Client: The target is a bacterial nucleotidyltransferase family protein. Where does the binder sit?

Consultant: Along an exposed strand and its neighbouring loops, which mix hydrophobic and charged side chains.

Client: The target sequence is: MAIPPIQDDLREFLRLLGAKGARFLLVGGYAVNYYGYVRATGDMDVWVGPSAENAERVAAAIREFGFDVPELSPELFTDPDAVVRMGERPFRIEVLTTISGVAFDECYEKRVVEHLGDTEVPFISLDHLKTNKRAAGRPKDRADVHELSARRRRRTP

My starting minibinder, 85 residues long, is: SIEELLDRAVARIKAVMREIVREGVSEEEAQRRIDAAKREVRRRYGFRAKGLNLYEVMEGGRVRYKYVALLKMGEKTYVVLIPVG

Backbone model:
């Protein structure tokens, strides 16, 4: 299984993050799709490293993406209680500094990097994705863990 | 769920912003409508709007609008960035 389909504007955001040298991971529904439980997902969930240096890079990427506004300060990306949402379904991006049950640096170290052309697409590892879903604990998250744990093999689409 | 409430709050704010743009109201009237929207989203959906701003942007020779909403519920802050048209 290769990268799930990513709409052009969403791909451009990932390219900008990479171009700015930002550390980030795709999590949530896109990661679930990558590991073989393909289903509709409403958001591209982007988990960013919460260091001050990375926050500057993330803010710069979002400004170039089209939201050069005063409210967009790097401090948002070091705040564990802030979520930045850009756009609307089906082209909605959520940028998060924390997710349940896992720490960014540990997950980043184990990331699975795919490529879409010249764009790097780093995914949270399968093990960390399951840990995150178990900690989140919603019925949807438990269903995701079940499907991801059922020894489903990756297949060519 | 909080995600559903957020979606409803954002949809209502977008509707208000689209009307402001479409009708071309004065800055004073726009502010009155924005303030009313802040009260409505708090009353109906529980979000405290700490900032709600509409920006006019020239992109590719066309005027486009974007809005930024800073919505709080509990200790969480949601920064919403949406093009209006």
């Amino acid at each position: 299984m290769a990268i799930p389909p990513i709409q052009d504007d969403l791909r451009e955001f990932l390219r900008l993050l990479g171009a700015k040298g930002a550390r980030f991971l795709l999590v949530g529904g896109y990661a679930v799709n990558y590991y073989g439980y393909v289903r509709a997902t409403g958001d591209m969930d982007v988990w960013v490293g919460p260091s001050a240096e990375n926050a500057e890079r993330v803010a710069a990427a979002i400004r170039e993406f089209g939201f050069d506004v005063p409210e967009l300060s790097p401090e948002l990306f070091t705040d564990p209680d802030a979520v930045v949402r850009m756009g609307e379904r089906p082209f909605r991006i959520e940028v998060l500094t924390t997710i349940s049950g896992v720490a960014f640096d540990e997950c980043y170290e184990k990331r699975v990097v795919e490529h879409l052309g010249d764009t790097e697409v780093p995914f949270i590892s399968l093990d960390h994705l399951k840990t995150n879903k178990r900690a989140a604990g919603r019925p949807k998250d438990r269903a995701d863990v079940h499907e991801l744990s059922a020894r489903r093999r990756r297949r060519t689409p | 769920s909080i995600e559903e409430l957020l979606d409803r709050a954002v949809a209502r704010i977008k509707a208000v912003m689209r009307e402001i743009v479409r009708e071309g109201v004065s800055e004073e009237e726009a502010q009155r409508r924005i303030d009313a929207a802040k009260r409505e989203v708090r009353r109906r959906y529980g979000f405290r709007a700490k900032g709600l701003n509409l920006y006019e942007v020239m992109e590719g020779g066309r005027v486009r609008y974007k809005y930024v909403a800073l919505l709080k519920m509990g200790e969480k802050t949601y920064v919403v960035l949406i093009p209006v048209g």

Consultant: The structures and effects I describe are a model's predictions, plausible but untested by experiment.

Client: What does V79L do?

Consultant: Computed binding goes up, making this design the current lead. Position 79 lies on the binder's third strand, which pairs with the target backbone. Valine contacts target L76 and V84; the longer leucine also reaches E71 and L72, probably filling the space better.

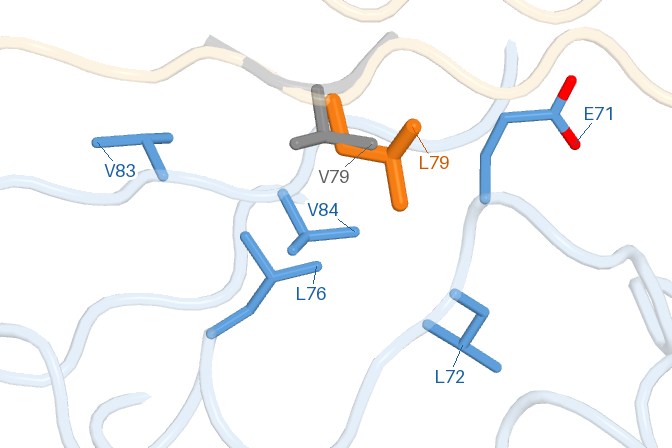
V79L beside target E71, L72, L76 and V84, with the old side chain gray, the new one orange and the target blue. Here and below, any dashes link polar atoms that lie close in one sampled model; a bond that most other predictions lack is treated as absent in the text.

Client: And L81K, on the same strand?

Consultant: Computed binding goes down sharply. Leucine rests against target F67 and M86, with backbone hydrogen bonds to R85 and G87. The lysine design cannot be placed reliably, so I can only infer that this greasy patch resists burying a charge.

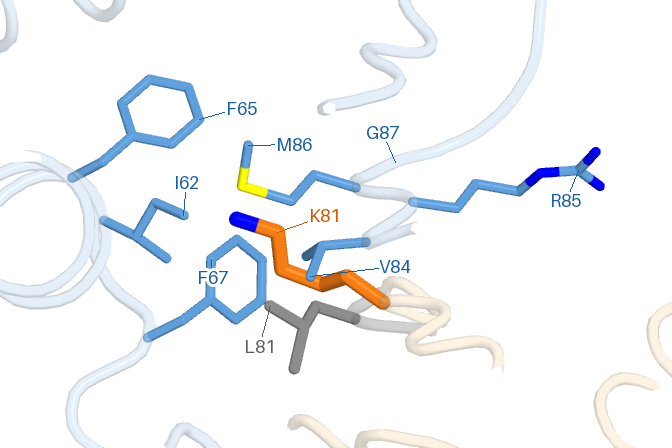
L81K overlaid on the earlier design's pose, near target F67, V84 and M86.

Client: What about L6W+K14A+Y55N?

Consultant: Computed binding goes down a long way. On the binder's first helix, W6 still contacts target R85, while A14 loses the salt bridge to target E88, which binder R18 picks up. On the first strand, N55 keeps target V69 but loses tyrosine's contacts with P70 and E71. No single edit can be blamed.

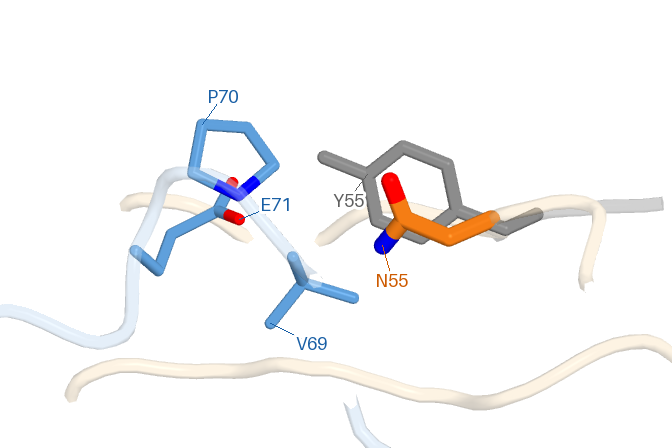
Y55N with target V69, P70 and E71.

Client: How does G51A+E56R+Y78F fare?

Consultant: Computed binding goes up, and all three edits join the current lead. On the first strand, A51 newly grazes target E71, while position 56 stays out of steady contact. On the third, F78 lies against target V83 as tyrosine does. These contacts don't explain the gain.

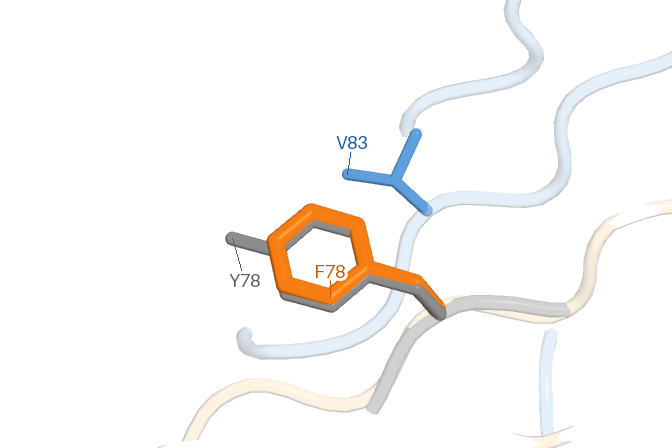
Y78F beside target V83.

Client: And V68A+I82V?

Consultant: Up goes computed binding, so both are carried forward. On the second strand, A68 gives up target V69 but keeps E71; on the third, V82 retains the contact with target E88. A smaller side chain may relieve crowding, though this design cannot separate the edits.

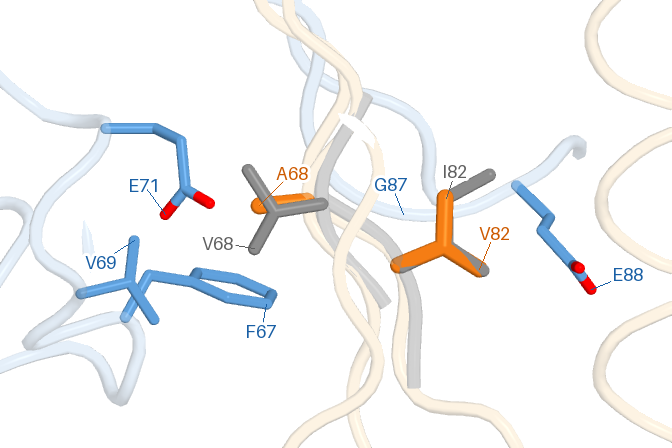
V68A+I82V with target V69, E71 and E88.

Client: Does K76R matter?

Consultant: Computed binding is about level, so lysine stays. At this third-strand position it forms a salt bridge with target D81, whereas arginine only brushes D81 and V83. A new bridge from binder D7 to target R89 may compensate.

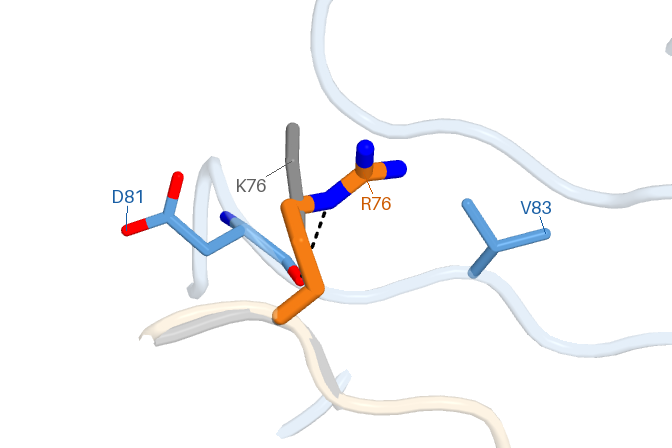
K76R near target D81 and V83.

Client: What happens with A68K+T77M?

Consultant: Computed binding goes down steeply. K68 reaches target V69 and forms a salt bridge with E71, but binder N53 and Y55 lose their hydrogen bonds to that glutamate. M77 preserves the third strand's backbone pairing but loses threonine's contact with target A82. The long lysine may disrupt its neighbours, though either edit could contribute.

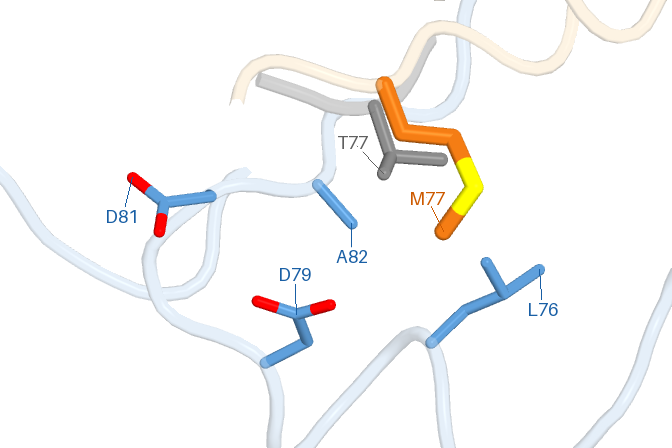
T77M among target L76, D79, D81 and A82.

Client: And T77I+F78V?

Consultant: That pair sends computed binding down. I77 keeps threonine's contacts, but V78 scarcely reaches target V83, and binder K76 loses target D81. Valine may be too short to replace phenylalanine, although its effect isn't isolated.

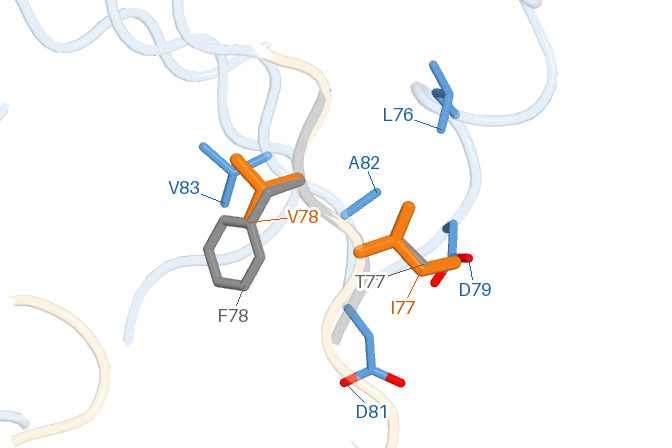
T77I+F78V with target D81, A82 and V83.

Client: What about Y55I alone?

Consultant: Computed binding goes down. Tyrosine spans target V69, P70 and E71 and hydrogen-bonds to E71; isoleucine retains only V69. This loop appears to favor the ring's reach and its polar tip.

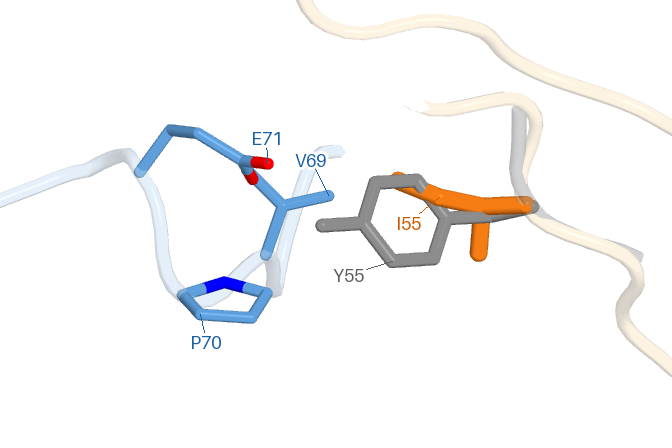
Y55I beside target V69, P70 and E71.

Client: How about E3Q+L6G+K14R, all on the first helix?

Consultant: Together they take computed binding down. Q3 stays marginal to the interface and R14 keeps the salt bridge to target E88, but G6 loses leucine's contact with target R85. Glycine also tends to destabilize helices, making it the likeliest cause, though unproven.

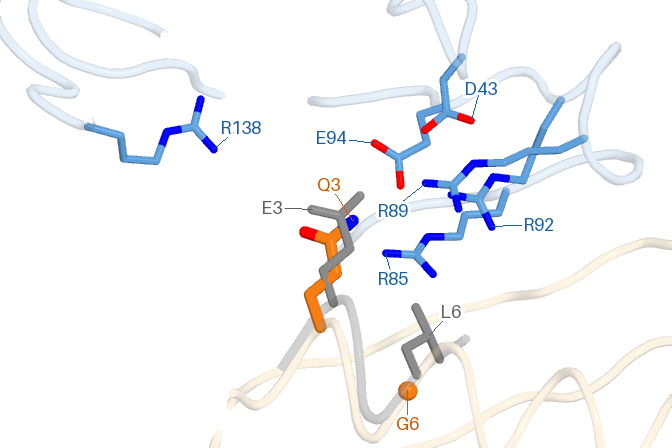
E3Q+L6G with target residues including R85, E94 and R138.

Client: What does E75G do?

Consultant: Computed binding hardly moves, and the edit is not kept. Glycine removes a negative charge from a binder loop near target D81, but binder K76 also stops packing against that aspartate. Any relief from repulsion seems small or offset.

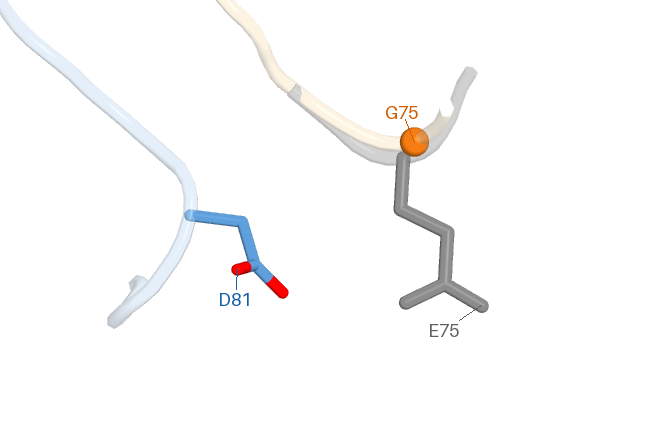
E75G near target D81.

Client: And N53Y, on the first strand?

Consultant: Computed binding holds roughly steady, so asparagine remains. Tyrosine keeps the hydrogen bond to target E71 and adds packing there, but binder Y55 loses its hold on target P70 and E71. The two rings may simply trade roles.

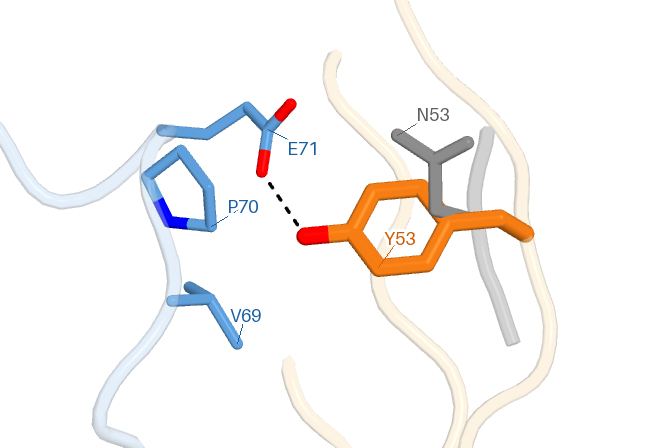
N53Y with target V69, P70 and E71.

Client: What of Y55I+A68L?

Consultant: Computed binding goes down heavily. I55 loses target P70 and E71 and only skims V69, while L68 adds V69 to alanine's E71 contact. The drop exceeds that of Y55I alone, suggesting that bulk at binder position 68 adds a cost.

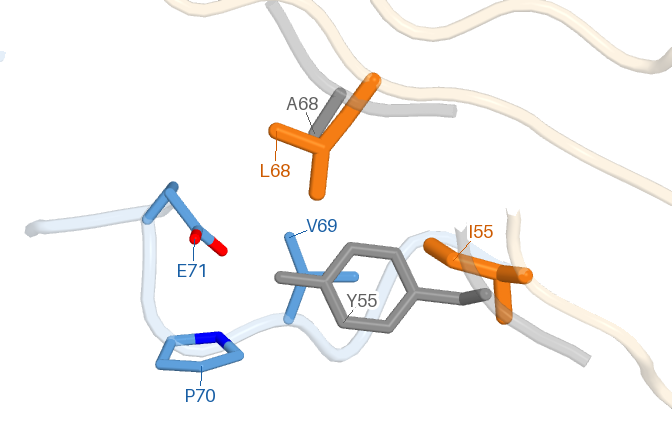
Y55I+A68L beside target V69, P70 and E71.

Client: How does K14T do?

Consultant: Computed binding goes up, and this becomes the current lead. Threonine gives up lysine's salt bridge and just brushes target E88. Binder R18 takes over that bridge, and binder D7 gains one to target R89. The shorter side chain may let the helix pair its charges better. Those bridges also appear in the losing design containing K14A, where the other edits could mask a benefit.

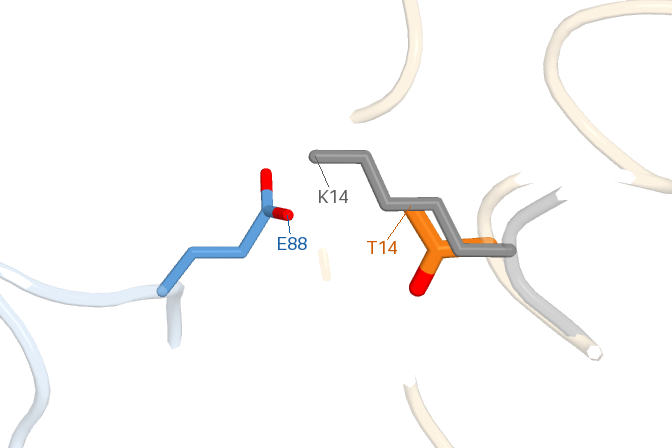
K14T near target E88.

Client: And K66L, on the second strand?

Consultant: There is little change in computed binding, so lysine stays. Leucine loses the hydrogen bond to the backbone of target G66 but still leans on F67, suggesting that bond is dispensable.

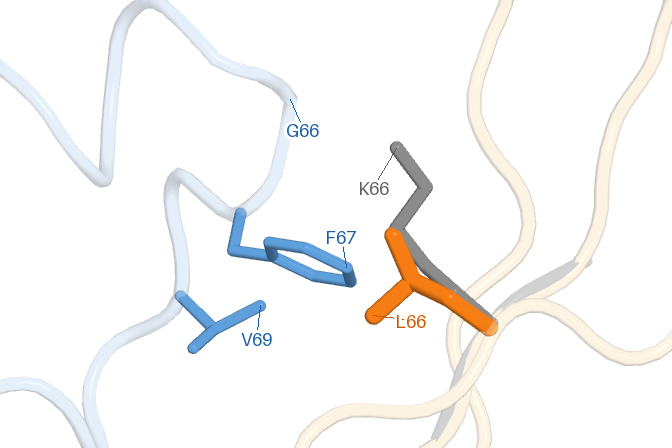
K66L with target G66, F67 and V69.

Client: What about E75F?

Consultant: It leaves computed binding about the same and isn't adopted. Both side chains merely graze target D81, and binder K76 loses its salt bridge there without evident cost. This loop position seems tolerant.

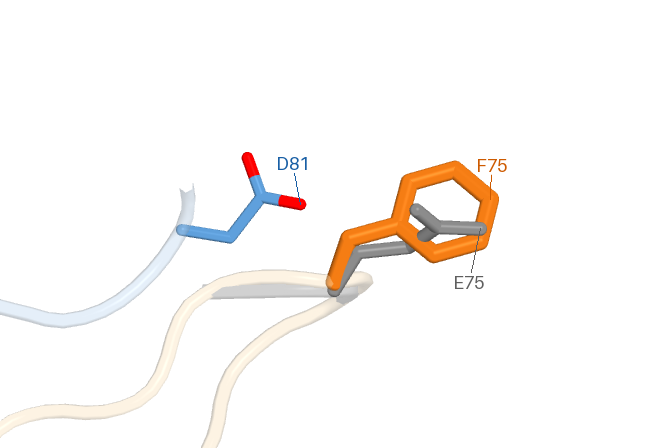
E75F beside target D81.

Client: And A68I?

Consultant: With this edit, computed binding goes down. Isoleucine adds contact with target V69 while keeping E71, but binder Y55 comes away from target P70. As a lone edit, it supports the inference that larger residues here crowd the target loop.

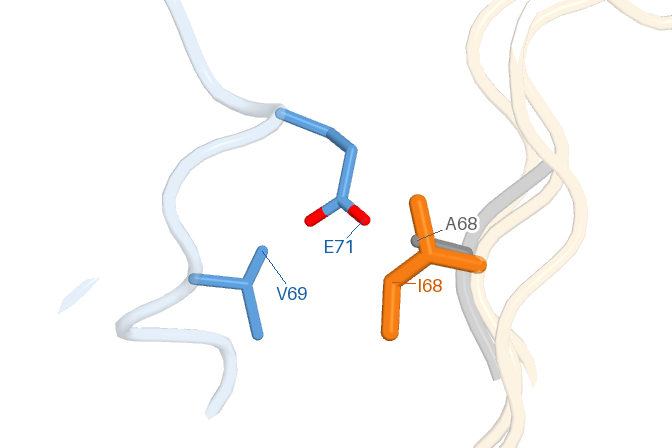
A68I with target V69 and E71.

Client: What does F78M give?

Consultant: Computed binding is essentially unchanged, and phenylalanine stays. Methionine also rests on target V83, so a long hydrophobic side chain seems sufficient without a ring.

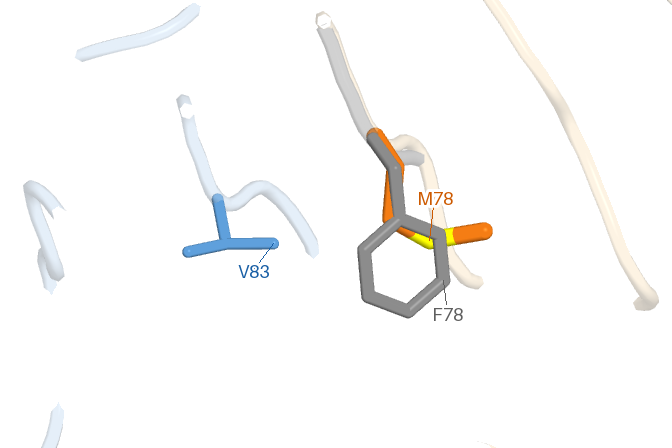
F78M beside target V83.

Client: Which design is best overall?

Consultant: The one carrying K14T+G51A+E56R+V68A+Y78F+V79L+I82V. Its computed binding is far above the start's, and its interface is confidently predicted. Its sequence is: SIEELLDRAVARITAVMREIVREGVSEEEAQRRIDAAKREVRRRYGFRAKALNLYRVMEGGRVRYKYAALLKMGEKTFLVLVPVG

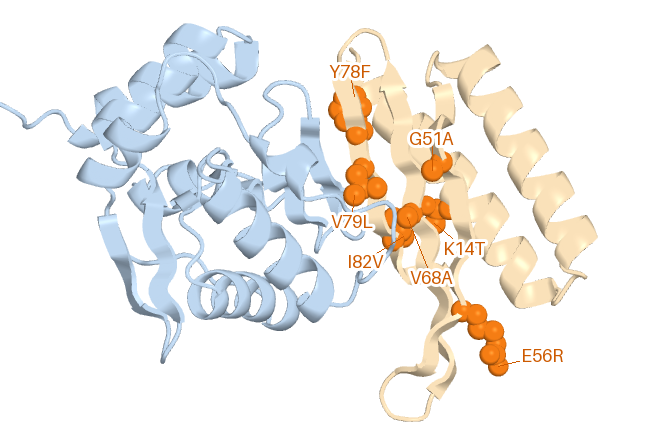
The whole final complex, with the target pale blue, the binder pale orange and side chains that differ from the start as orange spheres.

Client: So what does this target want from a binder?

Consultant: The predictions favor a strand that pairs, through binder positions 77, 79 and 81, with the target backbone from D81 to G87. Its key side chains are hydrophobic: leucine at 79 reaching target L72 and L76, leucine at 81 against target F67 and M86, and phenylalanine or methionine at 78 over target V83.

Facing the target's V69 to E71 loop, they favor tyrosine at binder 55 with a small alanine at 68. On the helix, they favor threonine at 14, with binder R18 pairing with target E88, binder D7 meeting target R85, R89 and R92, and probably leucine at 6 against target R85.

Binder positions 53, 66, 75 and 76 tolerate the edits tried. The predictions argue against lysine at 81, bulk at 68 and losing the tyrosine at 55, and less certainly against glycine at 6 or a short side chain at 78.